Side-chain edits in a nanobody against a putative homing endonuclease

The target was a putative homing endonuclease from a viral metagenome.

Target sequence: MEDNDFNSWLAGFWEGEGCISKRKNGTGYVVRISQSLCPGRNVEEMMKKIKNIFGGNITEMKYEKYKTSLLWSIGNRRDVLKFIDTIYLYCQFRNKQLAEALIHYKKYSKYNVYPKRKKEKKIICKDMSNVWEYIRQLIYA

Starting nanobody, numbered sequentially rather than by an antibody scheme: QVQLQESGGGLVQAGGSLRLSCAASGSIYRALSVGWYRQAPGKQREFVAISFGRITFYAGSVKGRFTISRDNAKNTVYLQMNSLEPEDTAVYYCNVDKRLEDYWGQGTQVTVSA

A model of the two together, with the target as the first chain:
Amino acid sequence: MEDNDFNSWLAGFWEGEGCISKRKNGTGYVVRISQSLCPGRNVEEMMKKIKNIFGGNITEMKYEKYKTSLLWSIGNRRDVLKFIDTIYLYCQFRNKQLAEALIHYKKYSKYNVYPKRKKEKKIICKDMSNVWEYIRQLIYA
Amino acid sequence: QVQLQESGGGLVQAGGSLRLSCAASGSIYRALSVGWYRQAPGKQREFVAISFGRITFYAGSVKGRFTISRDNAKNTVYLQMNSLEPEDTAVYYCNVDKRLEDYWGQGTQVTVSA
Repeated sequence: MEDNDFNSWLAGFWEGEGCISKRKNGTGYVVRISQSLCPGRNVEEMMKKIKNIFGGNITEMKYEKYKTSLLWSIGNRRDVLKFIDTIYLYCQFRNKQLAEALIHYKKYSKYNVYPKRKKEKKIICKDMSNVWEYIRQLIYA
Repeated sequence: QVQLQESGGGLVQAGGSLRLSCAASGSIYRALSVGWYRQAPGKQREFVAISFGRITFYAGSVKGRFTISRDNAKNTVYLQMNSLEPEDTAVYYCNVDKRLEDYWGQGTQVTVSA
């Protein structure tokens, strides 16, 4: 049971550790997931799996005296809409945030109106509840 | 492939009501979103209403007066329009987004006379 189980897990993971936010210039939305590198977790492989499915970038974030984190992000219309389409049926808490992004792109049908951006915004969205969803994925995989 | 056909438009007096229907020839099951847009003469097509999962969202100018709904068993999207105003006069288009493909109907004319 690959796609439905993974999509359900991803929805929980994103709701716990991720965010979706409007670009400051108003041209579109960015989806992010952030996770600290911790002993006993395979964060790097999980982030690579997400990137393989949805594209985007993985950035290593290091802060003095803090644990290193990985940040995955996507920001173009097609990738963001693909992400929403994949998880929205499984989300329970952040459906309005997903709806805001979807509504934006549906109101502005020209998906090439937002500029391409290479600079990533560092947003760290943390929620420790994703541990149970990560364990669920391992059990059901 | 989804083909959409709107119906239910027409001429109505201000304060009246109309119900638009959008029949789909293909399944709208698991469509990402369904929605309604409108275009008045000389203006760009504008958003009216969208249904996404359990969430509905409306343009400010129609909120409280219009209601979007869908019936997946009948493959049909609806727009109930109450308290119509002359400014609601436009061609109304149904939209379905399925697998990141936008499908559009041909449109139905709504004319609201003072």

Every structure and binding outcome described here was computed, not measured.

The first mutant modified the binder through Ser33Arg and Asp102Leu, and its predicted affinity fell. Binder Ser33 in CDR1 had grazed target Leu102 and Lys106, while Asp102 in CDR3 had formed a salt bridge with that lysine. The mutant could not be placed reliably, but removing an acid and adding a positive charge near the lysine may have been unfavorable. The starting design remained the running best.

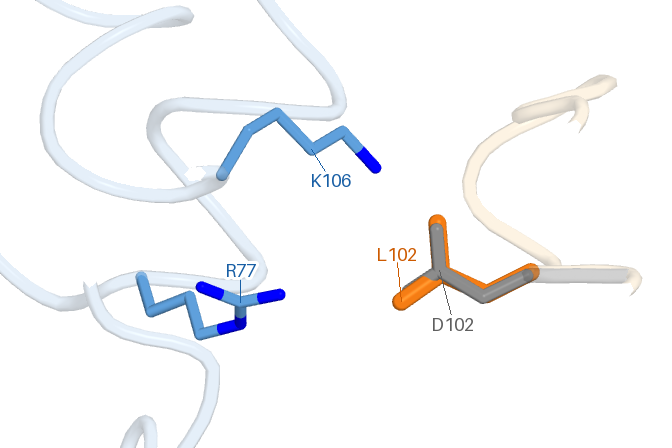
Asp102Leu overlaid on the earlier pose, with the old side chain gray, the new one orange, and target Arg77 and Lys106 blue. Throughout, dashed lines are the polar contacts of just the one model drawn; the text goes by what most predictions agree on, which may be fewer bonds.

Leu32Met and Asp102Phe were evaluated together, and the prediction for binding was strongly favorable. In CDR1, Met32 kept the leucine's contacts with target Asp85, Tyr88 and Leu102 and added Ile84. Binder Phe102 exchanged the salt bridge for packing against target Arg77, Leu81, Tyr105, Lys106 and Ser109. The pose shifted, rearranging framework contacts, and binder Ser33 gained a hydrogen bond to target Lys106. Broader packing probably outweighed the lost charge pair, although neither edit was tested alone. Both were carried forward.

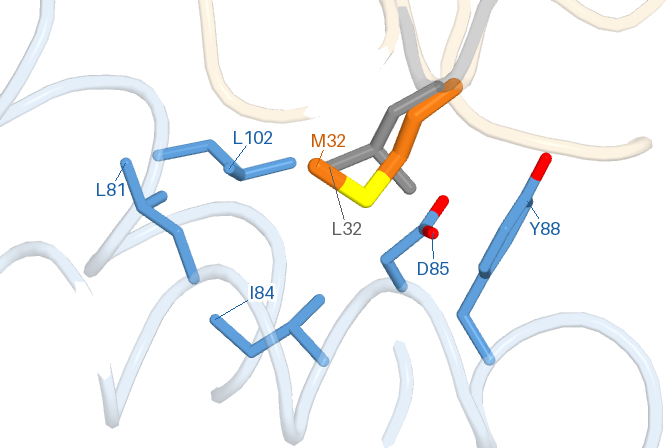
Leu32Met in the new pose, with target Ile84, Asp85, Tyr88 and Leu102.

As for the Ile55Thr and Leu100Trp mutant, it was predicted to bind about as well as the running best. In CDR2, the smaller Thr55 only brushed target Asn95, where isoleucine had packed. In CDR3, Trp100 retained target Leu81 and Lys82, reached Arg78 and hydrogen-bonded to Asp85. Gains and losses may have cancelled, and neither edit was kept.

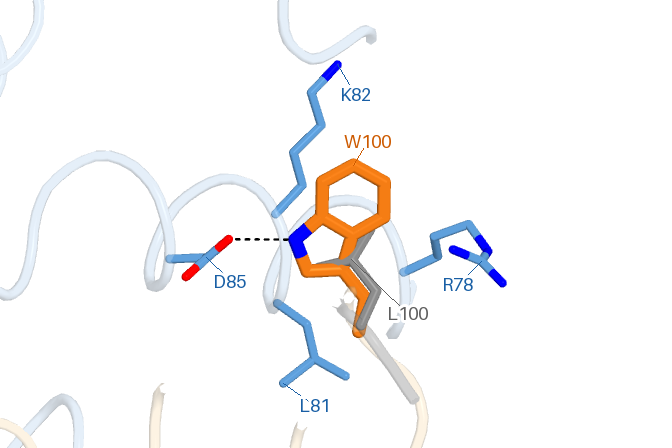
Leu100Trp beside target Arg78, Leu81, Lys82 and Asp85.

With Met32Trp and Glu101Met, the modelled binder appeared to hold the target far less tightly. Binder Trp32 met the same target residues as methionine, and CDR3 position 101 had no stable contact before or after. The pose moved, however, and binder Phe102 lost target Arg77. The bulky indole may have displaced the binder, and the pair was dropped.

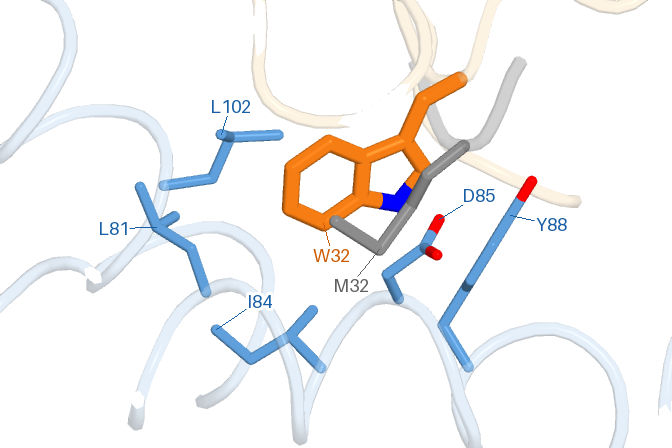
Met32Trp among target Ile84, Asp85, Tyr88 and Leu102.

With Gly35Arg and Ile50Leu in place, predicted engagement was far worse than for the running best. Gly35 in CDR1 had lightly touched target Lys106, and Ile50 in CDR2 had rested against target Ile103. No dependable pose emerged. Arginine may have crowded or repelled the lysine, though the leucine's share was unknown.

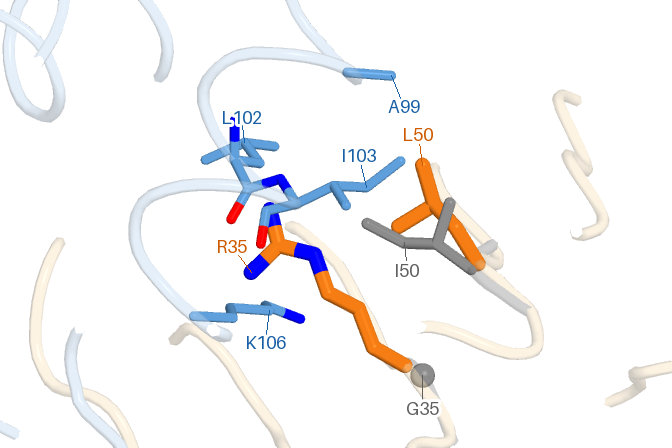
Gly35Arg and Ile50Leu overlaid on the earlier pose, near target Ile103 and Lys106.

Once Phe57Val and Tyr103Leu were made, the predicted interaction was strengthened. In CDR2, Phe57 had lain against target Lys96 and Ala99, whereas Val57 met target Ile103. Nearby, binder Arg54 gained a hydrogen bond to the backbone of target Cys91, and binder Ile55 reached target Lys96. The smaller valine may have let the loop settle, but CDR3 position 103, without a stable contact in either form, could have acted indirectly. This mutant became the running best.

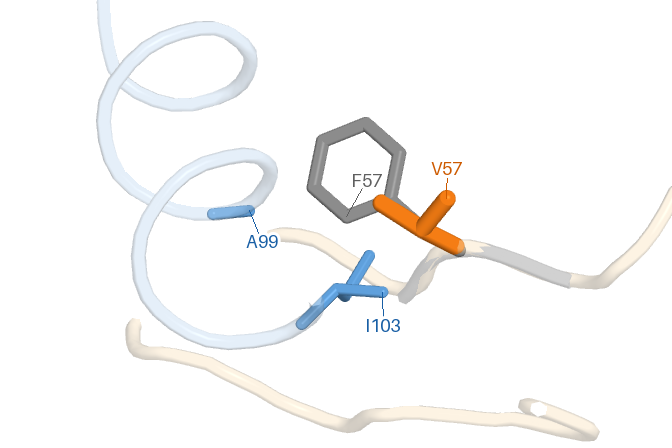
Phe57Val in the new pose, with target Ala99 and Ile103.

Through Leu100Ile and Phe102Ile the binder was altered in CDR3, and its computed affinity fell steeply. Binder position 100 gave up target Leu81, Lys82 and Asp85 for Arg78 alone, while binder Ile102 kept only target Lys106 and Ser109. The β-branched side chains apparently covered this helical surface poorly, and neither was retained.

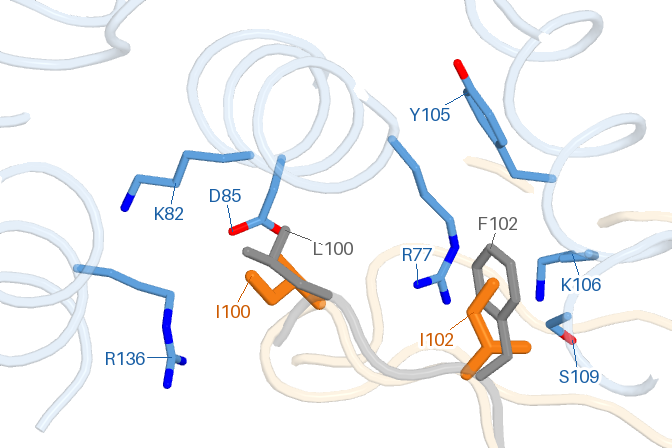
Leu100Ile and Phe102Ile in the new pose, with target Arg77, Lys82, Asp85, Tyr105, Lys106 and Ser109.

Arg99Asn and Glu101Met were assessed for their effect on binding, and the computed verdict was neutral. Neither CDR3 position held a lasting contact before or after, which may explain the tolerance even though the pose shifted. The running best stood.

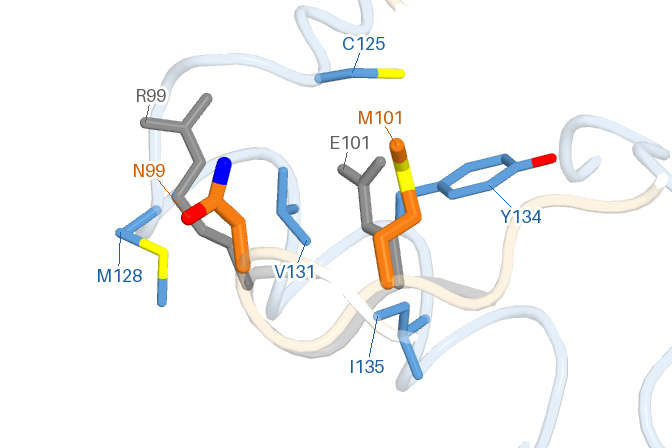
Arg99Asn and Glu101Met in the new pose, with target Met128, Val131 and Tyr134.

The mutant carrying Ser33Gly and Glu101Tyr was predicted to bind much worse, and its placement was uncertain. Glycine lacks the hydroxyl with which binder Ser33 could hydrogen-bond to target Lys106, and it loosens the backbone. Binder Glu101 had no regular partner, so losing the serine seemed the likelier cause, although the tyrosine could not be excluded.

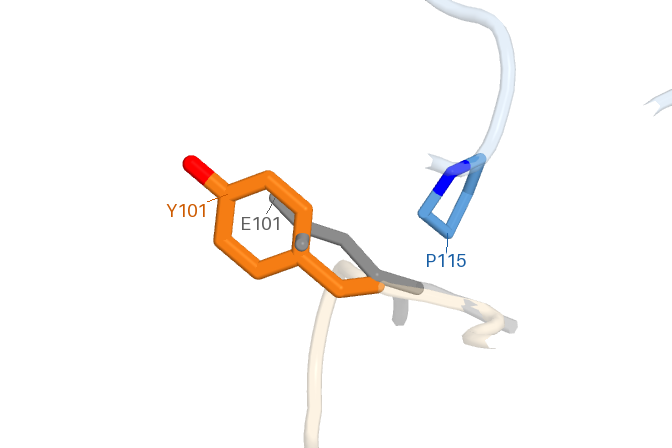
Glu101Tyr overlaid on the earlier pose, with target Pro115.

With Val57Arg and Val96Leu, the binder appeared in the prediction to bind far less tightly. Binder Val57 had packed against target Ile103, and Val96 in CDR3 had just reached target Lys106. A long, charged arginine may have suited the nonpolar contact badly, or leucine may have disturbed CDR3. Without a trustworthy pose, the cause stayed open.

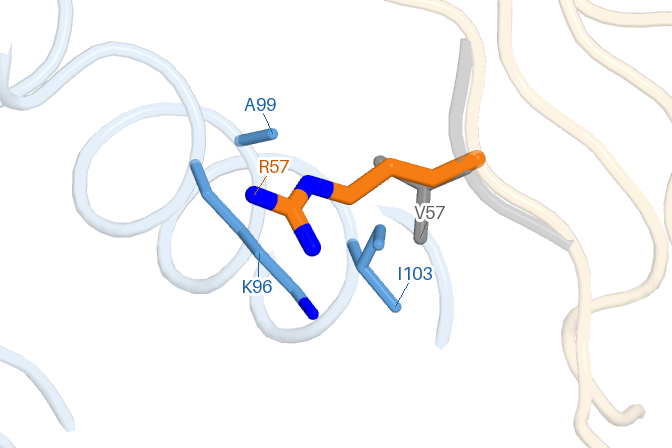
Val57Arg overlaid on the earlier pose, near target Lys96, Ala99 and Ile103.

With Ala31Tyr and Arg54Trp in place, the target was expected to be engaged far more weakly than by the running best. Binder position 31 only skimmed target Tyr88 in either form. In CDR2, Arg54 had hydrogen-bonded to the backbone of target Leu89 and Cys91, whereas Trp54 leaned on target Asn95 in a shifted pose. That packing probably failed to replace the polar anchor.

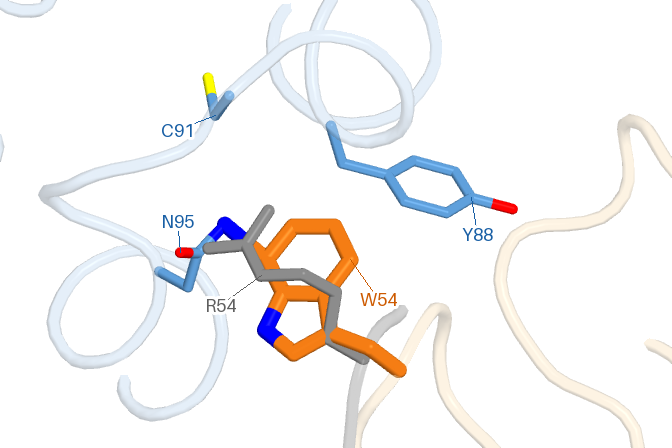
Arg54Trp in the new pose, with target Tyr88, Cys91 and Asn95.

Once Ser33Ile and Phe102Met were made, the modelled interaction was severely undermined, leaving no credible pose. Isoleucine could not supply the serine's hydrogen bond to target Lys106, and flexible methionine lacked the flat ring that had lain against target Leu81 and Tyr105. Either loss could have been responsible.

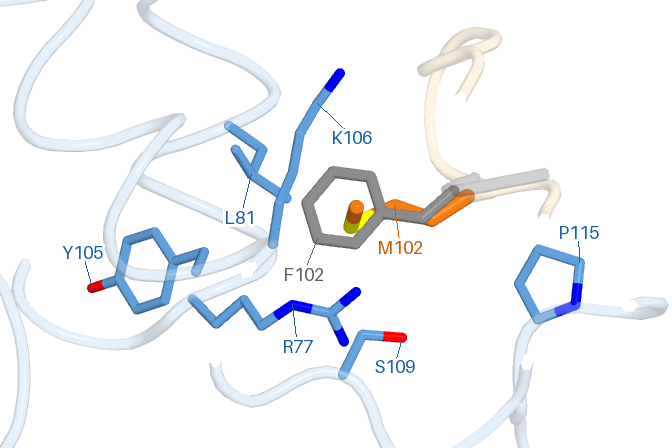
Phe102Met overlaid on the earlier pose, among target Arg77, Leu81, Tyr105 and Lys106.

The binder was next modified through Phe52Val and Asp97Asn, and its predicted affinity dropped sharply. Phe52 in CDR2 had nestled among target Ile84, Tyr88, Asn95, Leu98, Ala99 and Leu102, and Asp97 in CDR3 had lain against target Lys106. The new contacts could not be established. Valine was plausibly too small for that largely nonpolar patch, while asparagine removed a charge complementary to the lysine.

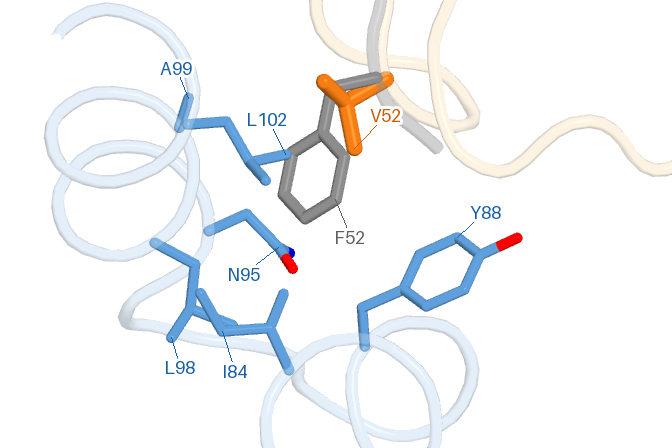
Phe52Val overlaid on the earlier pose, among target Ile84, Tyr88, Leu98 and Leu102.

Arg30Ala and Met32His were evaluated as a pair, and the prediction for binding was unfavorable. Binder position 30 lost a marginal contact with target Tyr88. Binder His32 hydrogen-bonded to that tyrosine and retained target Asp85, but surrendered target Ile84 and Leu102. The polar gain seemingly did not repay the lost hydrophobic packing, and the running best was unchanged.

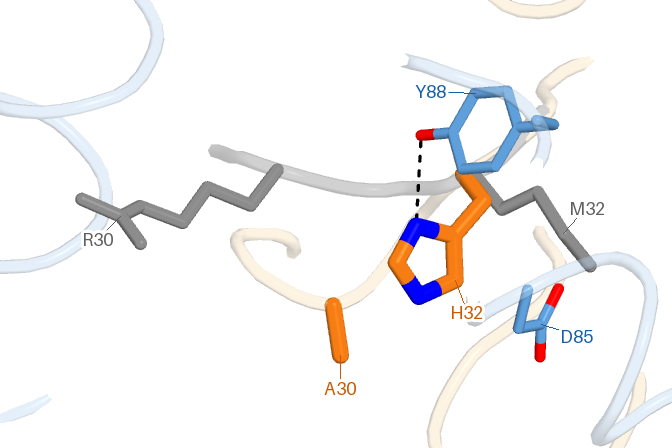
Arg30Ala and Met32His in the new pose, with target Asp85 and Tyr88.

For the Gly53Gln and Leu103Phe mutant, predicted binding was about the same. In CDR2, glycine had scarcely met target Tyr88, whereas Gln53 bonded to its backbone and packed against it and target Asn95. Binder Arg54, however, lost its hydrogen bonds to the target backbone, perhaps offsetting the gain. Binder position 103 still had no stable contact, and neither edit was adopted.

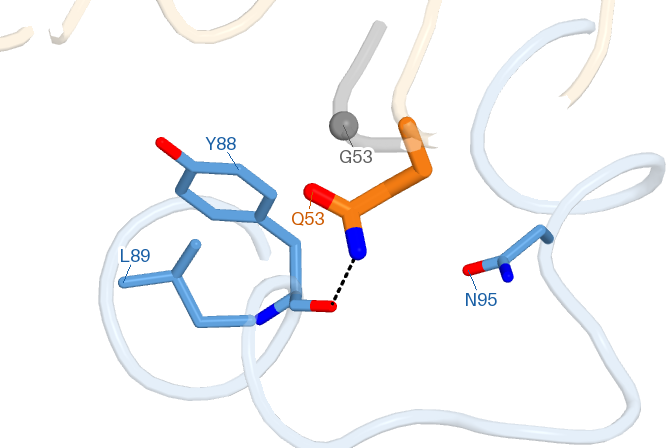
Gly53Gln beside target Tyr88, Leu89 and Asn95.

With Phe52Tyr and Phe102Tyr, the binder appeared by computation to bind much less tightly, and no pose was convincing. Both phenylalanines had been extensively packed against the target helices. An added hydroxyl may have lacked room or a hydrogen-bond partner at either site or both.

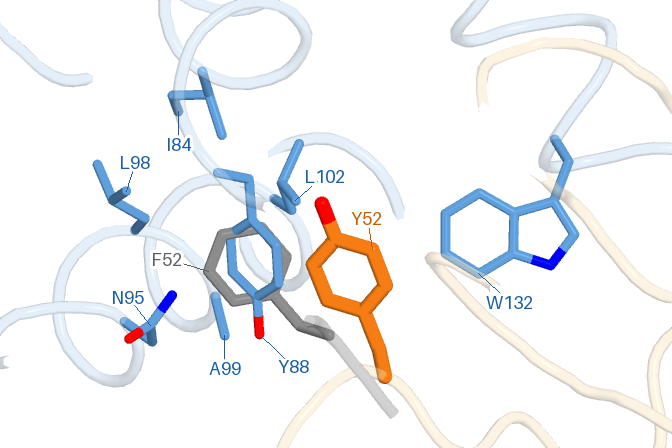
Phe52Tyr overlaid on the earlier pose, among target Ile84, Tyr88, Leu98 and Leu102.

The best design overall carried Leu32Met, Phe57Val, Asp102Phe and Tyr103Leu. It was predicted to bind far better than the starting nanobody, with a confidently modelled interface.

Final sequence: QVQLQESGGGLVQAGGSLRLSCAASGSIYRAMSVGWYRQAPGKQREFVAISFGRITVYAGSVKGRFTISRDNAKNTVYLQMNSLEPEDTAVYYCNVDKRLEFLWGQGTQVTVSA

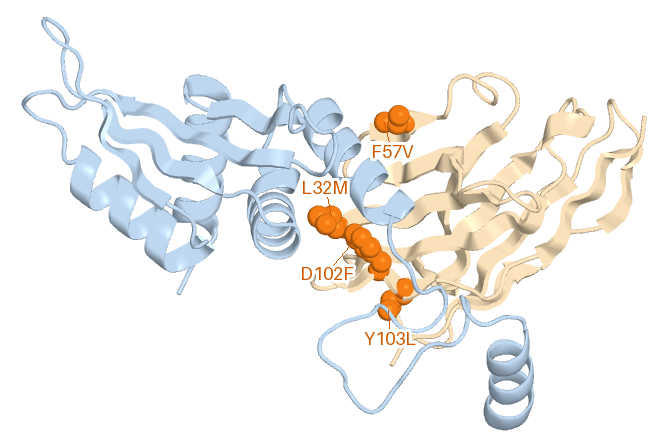
The final complex, with the target pale blue, the binder pale orange and the side chains changed from the start as orange spheres.

The predictions favored closely fitting nonpolar side chains against the target's helices. On the binder, these were methionine at 32 and phenylalanine at 52 for the patch around target Ile84, Tyr88 and Leu102, leucine at 100 and phenylalanine at 102 around target Leu81, and a compact valine at 57 against target Ile103. They also favored keeping binder Ser33, Asn95 and Asp97 as polar partners for target Lys106, and binder Tyr37, Arg45 and Arg54 as hydrogen-bond donors to the target backbone.

The predictions disfavored mutants with tryptophan or histidine at binder position 32, replacements of Ser33, arginine at 35 or 57, tryptophan at 54, or aliphatic residues or tyrosine at 52 and 102. Extra contacts at binder positions 53 and 100 brought no net gain when others were lost. Because the edits came in pairs, each preference at a single position remained an inference.